Substitutions in a minibinder against a Gilvimarinus VapA/VapB family protein

The target was a VapA/VapB family virulence-associated protein from Gilvimarinus.

Target sequence: MTAINEQPIRLATDFAKHCKGMLDASALSRAVQLLESTTENRLRTQTPLDAEGSLSSLIYYIKVRCCVAGGRCFSGRVWGQGLANSGTLCGDLYPAEGCSLDDVYCRTCEFTYTATPAYTAVYFFDFNELLLGHFQAGAVDKVYSAGKGEGGWR

Starting binder sequence: GFENYTREELIKRFEKLLDTIDEMIDNSNKASDKYKKLLKEEKKHFKEIEKKFKKEKDHKKQVKILKEVQEVMKEFLEDFQSRYGVKVKFFDN

Modelled complex:
């Protein structure tokens, strides 16, 4: 898997695999369908936005950051024991089909992340667990981890 | 800062931070049940940390925990206030 998941079908498959059990089953299914359909409907595909971020391990939580170049920064937290390593992330933010960047900024309250040896991804959700967008970046570490948390854009 | 607080003052400061979450819950009366549930779940996490905080005997570690808790709660409150446009007094300057 490359650092950026450019194959939308693979993106939806990877998302489903790594986020299973983190979301309500219907919310997971809706997000998978949206990721799949975004690939199939180019006119509704959002332009990617340059972004930088980080995963940081603290005593009782993992801090997740994603900052859009020239835009706002997301900050979120995942409760529990930390990562093996902290790291910086370089990648792109992809608003979901039908969502503007303003939707991502204003509606995000929940997120999931997946870190693999090949890539790191952060998925942004609104209060109803509707997918608003995702950040795709390179690998931070060789350890697999995933989690769910809350956060917001500023 | 907190380095100069006694053990009793550190514990009282943590308790004041928890009062802020209670204020958020009170001010969320018009928020959906899911959002109220998230606030209560966050309170549970901070209560679990409070238990460990009160058992910690190393003053330096207690200060570090309190600084971390204060920062996390500040971010959480800022996210909540942004979504609902409700200002909640924050006790942990």
């Amino acid at each position: 898997m490359t650092a950026i998941n450019e194959q939308p079908i693979r993106l939806a498959t990877d998302f489903a695999k790594h986020c299973k059990g983190m979301l309500d089953a219907s919310a997971l299914s809706r997000a998978v369908q949206l990721l799949e359909s975004t690939t199939e409907n180019r006119l509704r595909t959002q332009t990617p936005l340059d972004a930088e971020g980080s995963l940081s391990s603290l005593i009782y939580y993992i801090k997740v950051r994603c900052c859009v170049a020239g835009g706002r920064c997301f900050s979120g937290r995942v409760w529990g024991q930390g990562l093996a390593n902290s790291g910086t992330l370089c990648g792109d933010l992809y608003p979901a089909e039908g969502c503007s960047l303003d939707d991502v900024y204003c509606r995000t309250c929940e997120f999931t992340y997946t870190a693999t040896p090949a890539y790191t991804a952060v998925y942004f959700f609104d209060f109803n667990e509707l997918l608003l967008g995702h950040f795709q970046a390179g690998a931070v570490d060789k350890v697999y981890s995933a989690g769910k948390g809350e956060g917001g854009w500023r | 800062g907190f380095e100069n607080y006694t053990r009793e003052e550190l514990i009282k400061r943590f308790e004041k931070l928890l009062d802020t979450i209670d204020e958020m819950i009170d001010n969320s009366n018009k928020a959906s049940d899911k959002y109220k549930k998230l606030l209560k779940e966050e309170k549970k996490h901070f209560k679990e940390i409070e238990k460990k905080f009160k058992k910690e005997k190393d003053h330096k570690k207690q200060v570090k925990i309190l600084k971390e808790v204060q920062e996390v709660m500040k971010e959480f409150l800022e996210d909540f206030q942004s979504r609902y446009g409700v200002k909640v007094k924050f006790f942990d300057n």

None of these binders was made or tested, and every structure and outcome described here was computed rather than measured.

The first trial, Ser82Asn in the binder's third helix, was predicted to be beneficial. Ser82 had made no consistent contact with the target, whereas the somewhat longer asparagine just grazed target Trp153. Farther along the interface, binder Ile65 also came to rest against target Ile59. These small additions may have helped, though so light a touch was a thin explanation for the gain. The Asn82 variant became the best design so far.

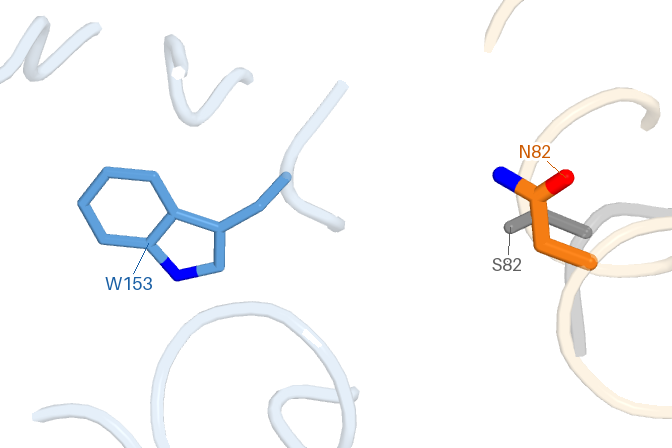
Ser82Asn beside target Trp153, with the old side chain in gray, the new one in orange and target residues in blue. Here and below, any dashes link polar atoms that lie close in one sampled model; the discussion ignores those that don't recur across predictions.

The second trial made Ser32Ile in a binder loop, and it ranked far worse than the best design so far. Ser32 had lain against target Phe127, but with isoleucine the binder could no longer be placed on the target with confidence. A hydrophobic side chain might seem a natural partner for an aromatic ring. Isoleucine, however, is bulkier than serine and branches close to the backbone, so it may have crowded the site or disfavored the shape of the loop. Serine was kept.

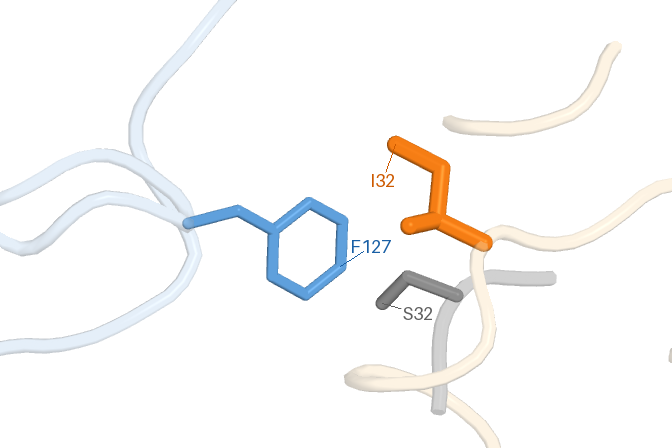
Ser32Ile in the binder loop, shown with target Phe127.

Asp79Trp, in the third helix, brought a large predicted loss in the third trial. Binder Asp79 had formed a salt bridge with target Arg154 and a hydrogen bond to the backbone of target Gly152. Tryptophan could offer no negative charge to the arginine, and its large ring probably fitted poorly where a short carboxylate had been. The variant gave no reliable model of the complex, so its own contacts were unknown, and the aspartate stayed.

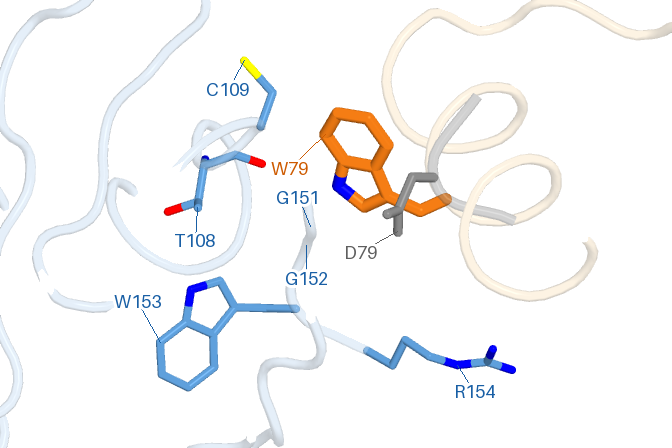
Asp79Trp with target Thr108, Cys109, Gly151, Gly152, Trp153 and Arg154.

In the fourth trial, Lys34Tyr in the second helix was computed to be unfavorable. Lys34 had both leaned against target Phe127 and hydrogen bonded to that residue's backbone. Tyrosine preserved the side-chain contact but lost the hydrogen bond, while binder Ser32 slipped away from Phe127 and binder Ile65 from target Ile59. Lysine's flexible chain can lie along a ring and still deliver its amine to a backbone carbonyl, a double role that the stiffer tyrosine apparently could not fill. The substitution was dropped.

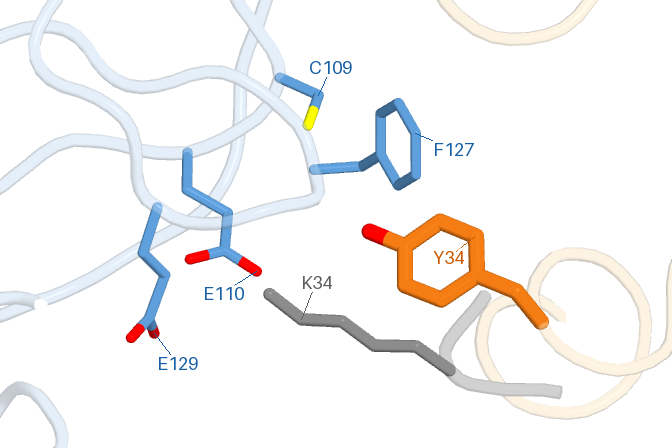
Lys34Tyr among target Cys109, Glu110, Phe127 and Glu129.

The fifth trial tested Glu71Gln in the third helix, which ranked lower than the best design so far. Glu71 had made a salt bridge with target Lys63, and glutamine only brushed that lysine. Contacts between binder Ser32 and target Phe127, and between binder Glu68 and target Leu58, also disappeared. Because glutamine is nearly the same size and shape as glutamate, the missing negative charge was the likeliest cause. Glu71 was retained.

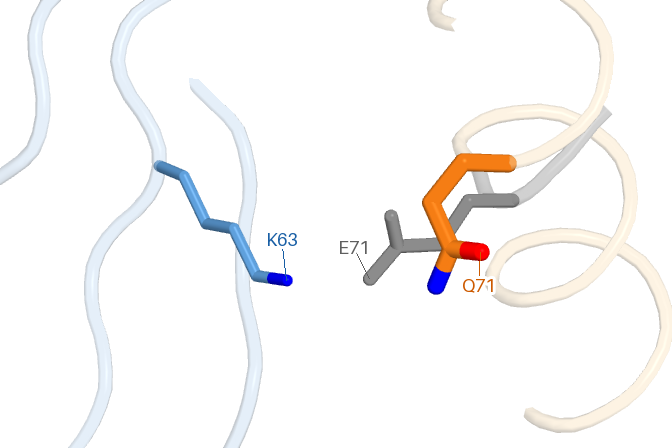
Glu71Gln next to target Lys63.

Glu68Ile, about one turn earlier in the same helix, was predicted to be deleterious in the sixth trial. Glu68 had rested on target Leu58 and shared a backbone hydrogen bond with target Tyr61. Isoleucine instead sat against target Ile59 and Tyr61, without the hydrogen bond, and the contacts of binder Ser32 with target Phe127 and binder Ile65 with target Ile59 were lost. Although the neighboring target side chains were largely hydrophobic, the new nonpolar contacts seemed not to repay the loss of the polar one. Glutamate remained in place.

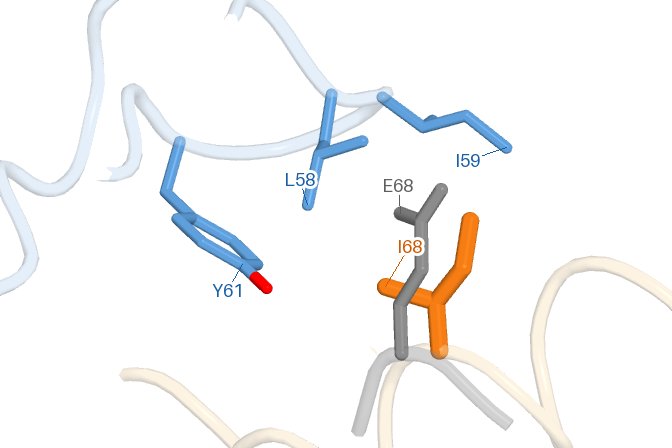
Glu68Ile with target Leu58, Ile59 and Tyr61.

The seventh trial introduced Arg83Asp in the third helix, and the result was a large predicted loss. Arg83 had reached across to hydrogen bond with the backbone of target Thr108 while lying against target Cys109. With aspartate, the position of the binder on the target became uncertain. Arginine is long and donates hydrogen bonds readily to backbone carbonyls, whereas aspartate is short, oppositely charged and unable to donate in its charged form. Any of those differences could have mattered, and the arginine was kept.

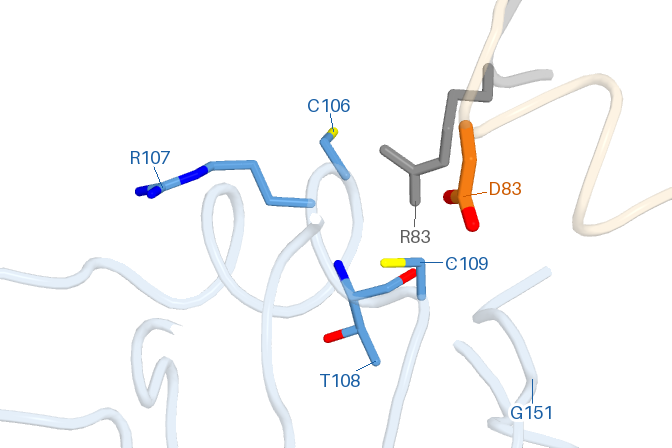
Arg83Asp, with the variant laid onto the earlier design's pose, beside target Cys106, Arg107, Thr108, Cys109 and Gly151.

For the eighth trial the substitution was Glu75Arg, also in the third helix, and it was computed to be strongly unfavorable. Binder Glu75 had formed a salt bridge with target Lys63 and a hydrogen bond with target Ser75, and it had met target Arg154 through both close packing and a backbone hydrogen bond. No dependable binding arrangement emerged for the arginine variant. Placing a positive charge between a lysine and an arginine plausibly turned attraction into repulsion. The best design so far still differed from the start only by Ser82Asn.

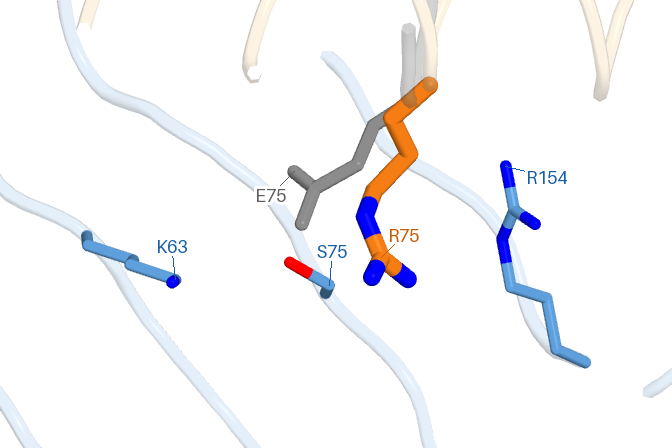
Glu75Arg with target Lys63, Ser75 and Arg154.

The ninth trial, Lys61Phe near the beginning of the third helix, ranked higher than the best design so far. Binder Lys61 had no lasting partner on the target, but phenylalanine settled against target Ile59. An aromatic ring suits an aliphatic neighbor, and covering more of this nonpolar loop residue probably accounted for the predicted gain. It came even though binder Ser32 lost touch with target Phe127 and binder Glu42 lost its salt bridge to target Arg77. Phe61 was carried forward together with Asn82.

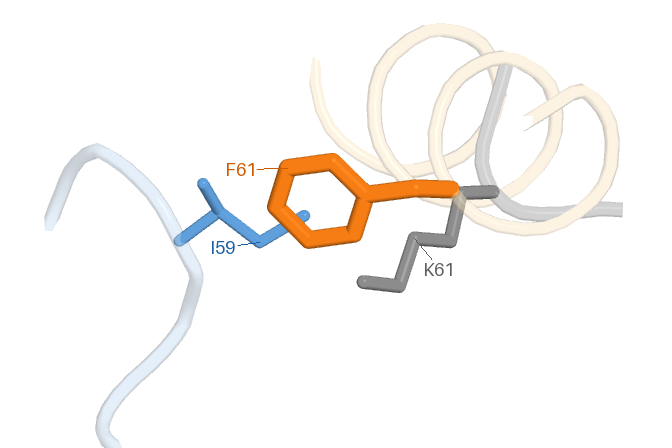
Lys61Phe alongside target Ile59.

In the tenth trial, Asp79Glu ranked worse than this updated design. Binder Asp79 had been forming salt bridges with target Arg77 and Arg154, touching target Gly151 and hydrogen bonding to the backbone of target Gly152. Glutamate held on to Arg77 and lay against both glycines, but gave up the Arg154 bridge and the hydrogen bond. Elsewhere, binder Glu42 recovered its bridge to Arg77, and binder Ile65 left target Ile59. With the charge unchanged, the extra methylene probably moved the carboxylate away from where it could engage both arginines. The substitution was not adopted.

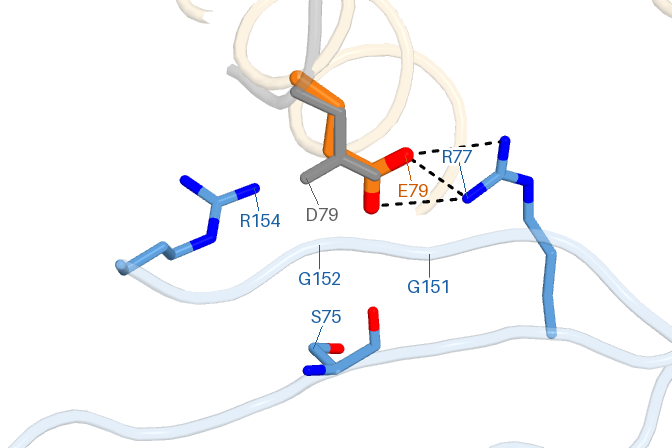
Asp79Glu with target Ser75, Arg77, Gly151, Gly152 and Arg154.

The neighboring substitution Glu78Gln was predicted to be deleterious in the eleventh trial. The salt bridge from binder Glu78 to target Arg154 became a hydrogen bond from the neutral amide. Binder Glu42 gained a bridge to target Arg77 and binder Glu75 moved against Arg154, while binder Leu38 lost contact with target Glu150. As at position 71, the outcome suggested that a basic target residue was better served by a full negative charge than by an amide of similar shape. Glu78 stayed.

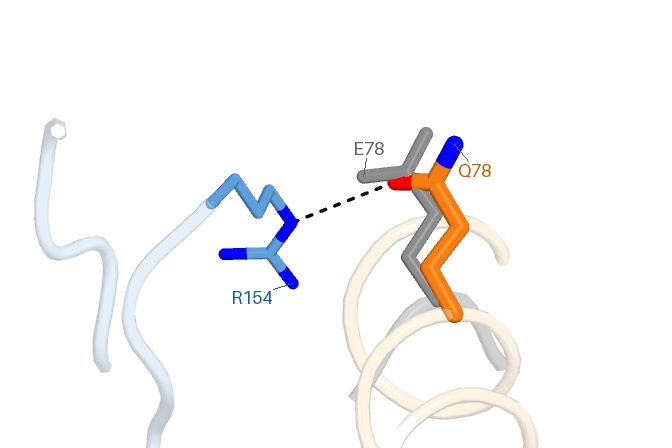
Glu78Gln beside target Arg154.

The twelfth trial shortened a side chain in the second helix with Glu42Asp, and this was computed to be favorable. Like the glutamate, Asp42 lay against target Trp79, hydrogen bonded to it and sat near the similarly negative target Glu150, so its own contacts did not explain the gain. The differences lay elsewhere. Binder Lys34 gained a salt bridge to target Glu129, and binder Leu38 met target Glu110 and Phe127, although binder Ile65 parted from target Ile59 and binder Val72 from Trp79. The shorter side chain may have let this stretch of the second helix seat more closely. Asp42 joined Phe61 and Asn82 in the best design so far.

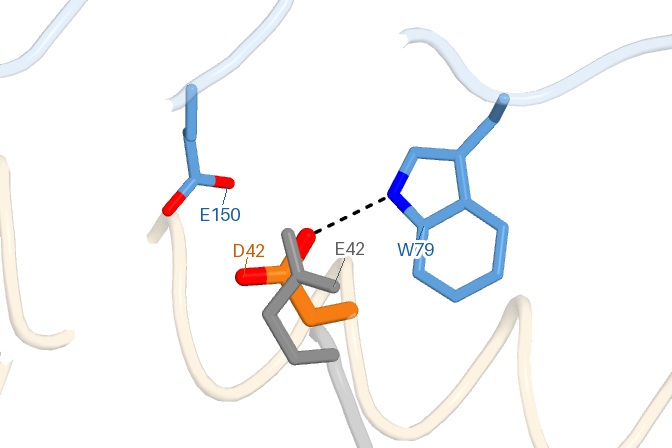
Glu42Asp with target Trp79 and Glu150.

The thirteenth trial applied Asp79Glu to the design now carrying Asp42, and it ranked lower. Glutamate again kept the salt bridge to target Arg77 and touched target Gly151 and Gly152, but lost the aspartate's bridge to target Arg154. Binder Lys34 also lost its bridges to target Glu110 and Glu129, and Asp42 no longer rested on target Trp79. Binder Ile65 regained target Ile59, and binder Glu68 formed a backbone hydrogen bond with target Tyr61. Seeing the Arg154 bridge vanish in both backgrounds strengthened the inference that side-chain length mattered here. Asp79 was kept.

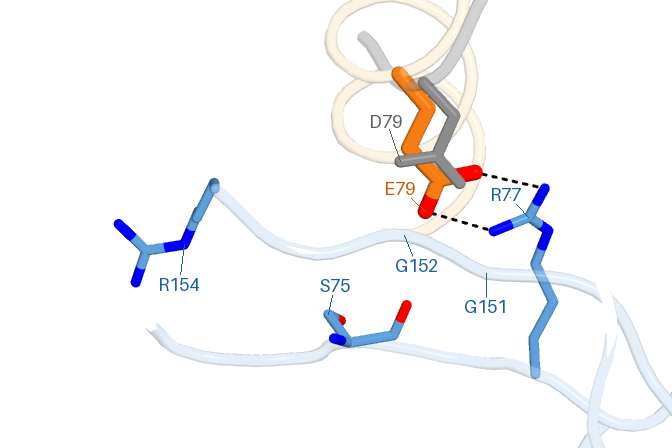
Asp79Glu in the Asp42 design, with target Ser75, Arg77, Gly151, Gly152 and Arg154.

Phe76Ile, in the third helix, was predicted to be about neutral in the fourteenth trial. The phenylalanine ring had spanned target Arg77, Trp79 and Glu150, while the smaller isoleucine reached only Arg77. Around it, binder Asp42 formed a salt bridge with Arg77, Val72 returned to Trp79, and Glu68 made a backbone hydrogen bond with target Tyr61. Binder Leu38, Ile49 and Glu75 lost their packing with target Glu110, Tyr61 and Arg77, respectively. These gains and losses may have roughly canceled. With no clear advantage to isoleucine, Phe76 remained.

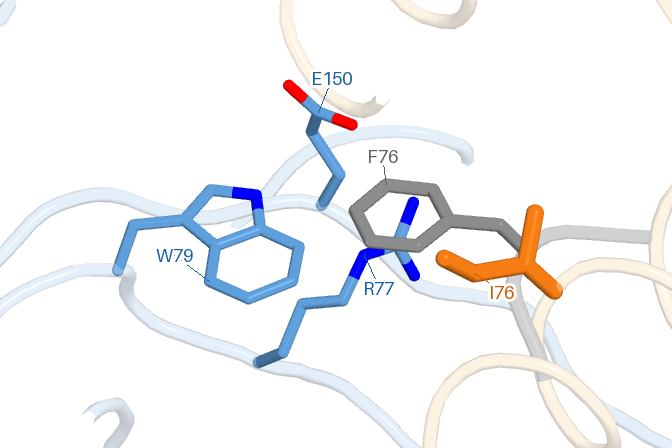
Phe76Ile with target Arg77, Trp79 and Glu150.

In the fifteenth trial, Ile49Leu in the second helix ranked far lower than the best design so far. Both side chains nestled against target Tyr60, Tyr61 and Trp79. Binder Ile65 regained target Ile59, while binder Leu38, Asp42 and Glu75 lost their packing with target Glu110, Trp79 and Arg77, respectively. These shifts did not readily explain so large a predicted loss. Leucine branches one carbon farther from the backbone than isoleucine, and it may have fitted the aromatic cluster differently enough to disturb its neighbors. Ile49 was retained.

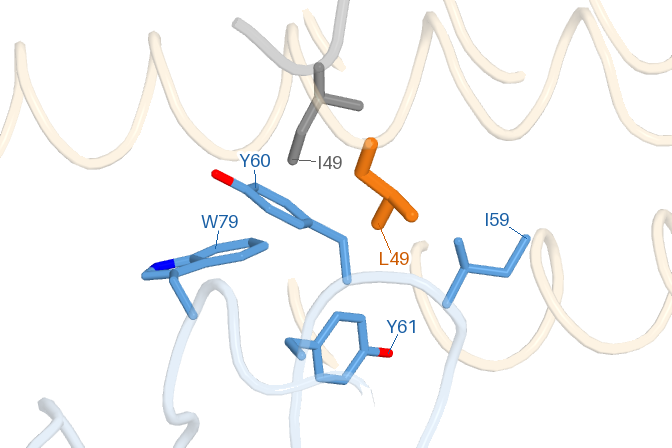
Ile49Leu with target Ile59, Tyr60, Tyr61 and Trp79.

The best design overall was the one from the twelfth trial, combining Glu42Asp, Lys61Phe and Ser82Asn. It ranked far better than the starting binder, and its interface was predicted with confidence.

Final binder sequence: GFENYTREELIKRFEKLLDTIDEMIDNSNKASDKYKKLLKEDKKHFKEIEKKFKKEKDHKFQVKILKEVQEVMKEFLEDFQNRYGVKVKFFDN

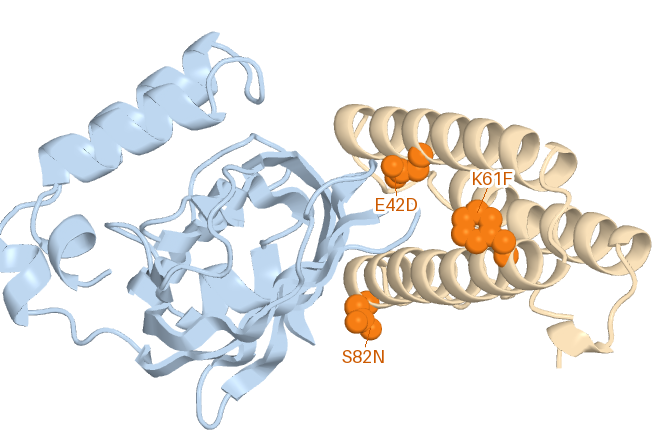
The whole final complex, with the target in pale blue, the binder in pale orange and the side chains that differ from the start as orange spheres.

Against this target, the predictions favored an acidic face on the binder's third helix, opposite target Lys63, Arg77 and Arg154. That meant glutamate at binder positions 71, 75 and 78, and the shorter aspartate at 79. Neutral amides at 71 and 78 and a longer acid at 79 were predicted losses, while arginine at 75 and tryptophan at 79 were large ones. Nearer target Thr108, Glu110 and Phe127, they favored long basic side chains, with Arg83 reaching the target backbone and Lys34 pairing with target Glu110 and Glu129 in the final model.

Around target Ile59, Tyr60, Tyr61 and Trp79, the predictions favored hydrophobic side chains in particular places: phenylalanine at binder position 61, and isoleucine rather than leucine at 49. Position 76 accepted either phenylalanine or isoleucine. They also preferred aspartate at 42 and asparagine at 82, though Asn82 was not among the final model's main contacts. Finally, they argued against replacing binder Ser32, Lys34 or Glu68 with the more hydrophobic residues tried there, even though each sat beside a nonpolar target side chain.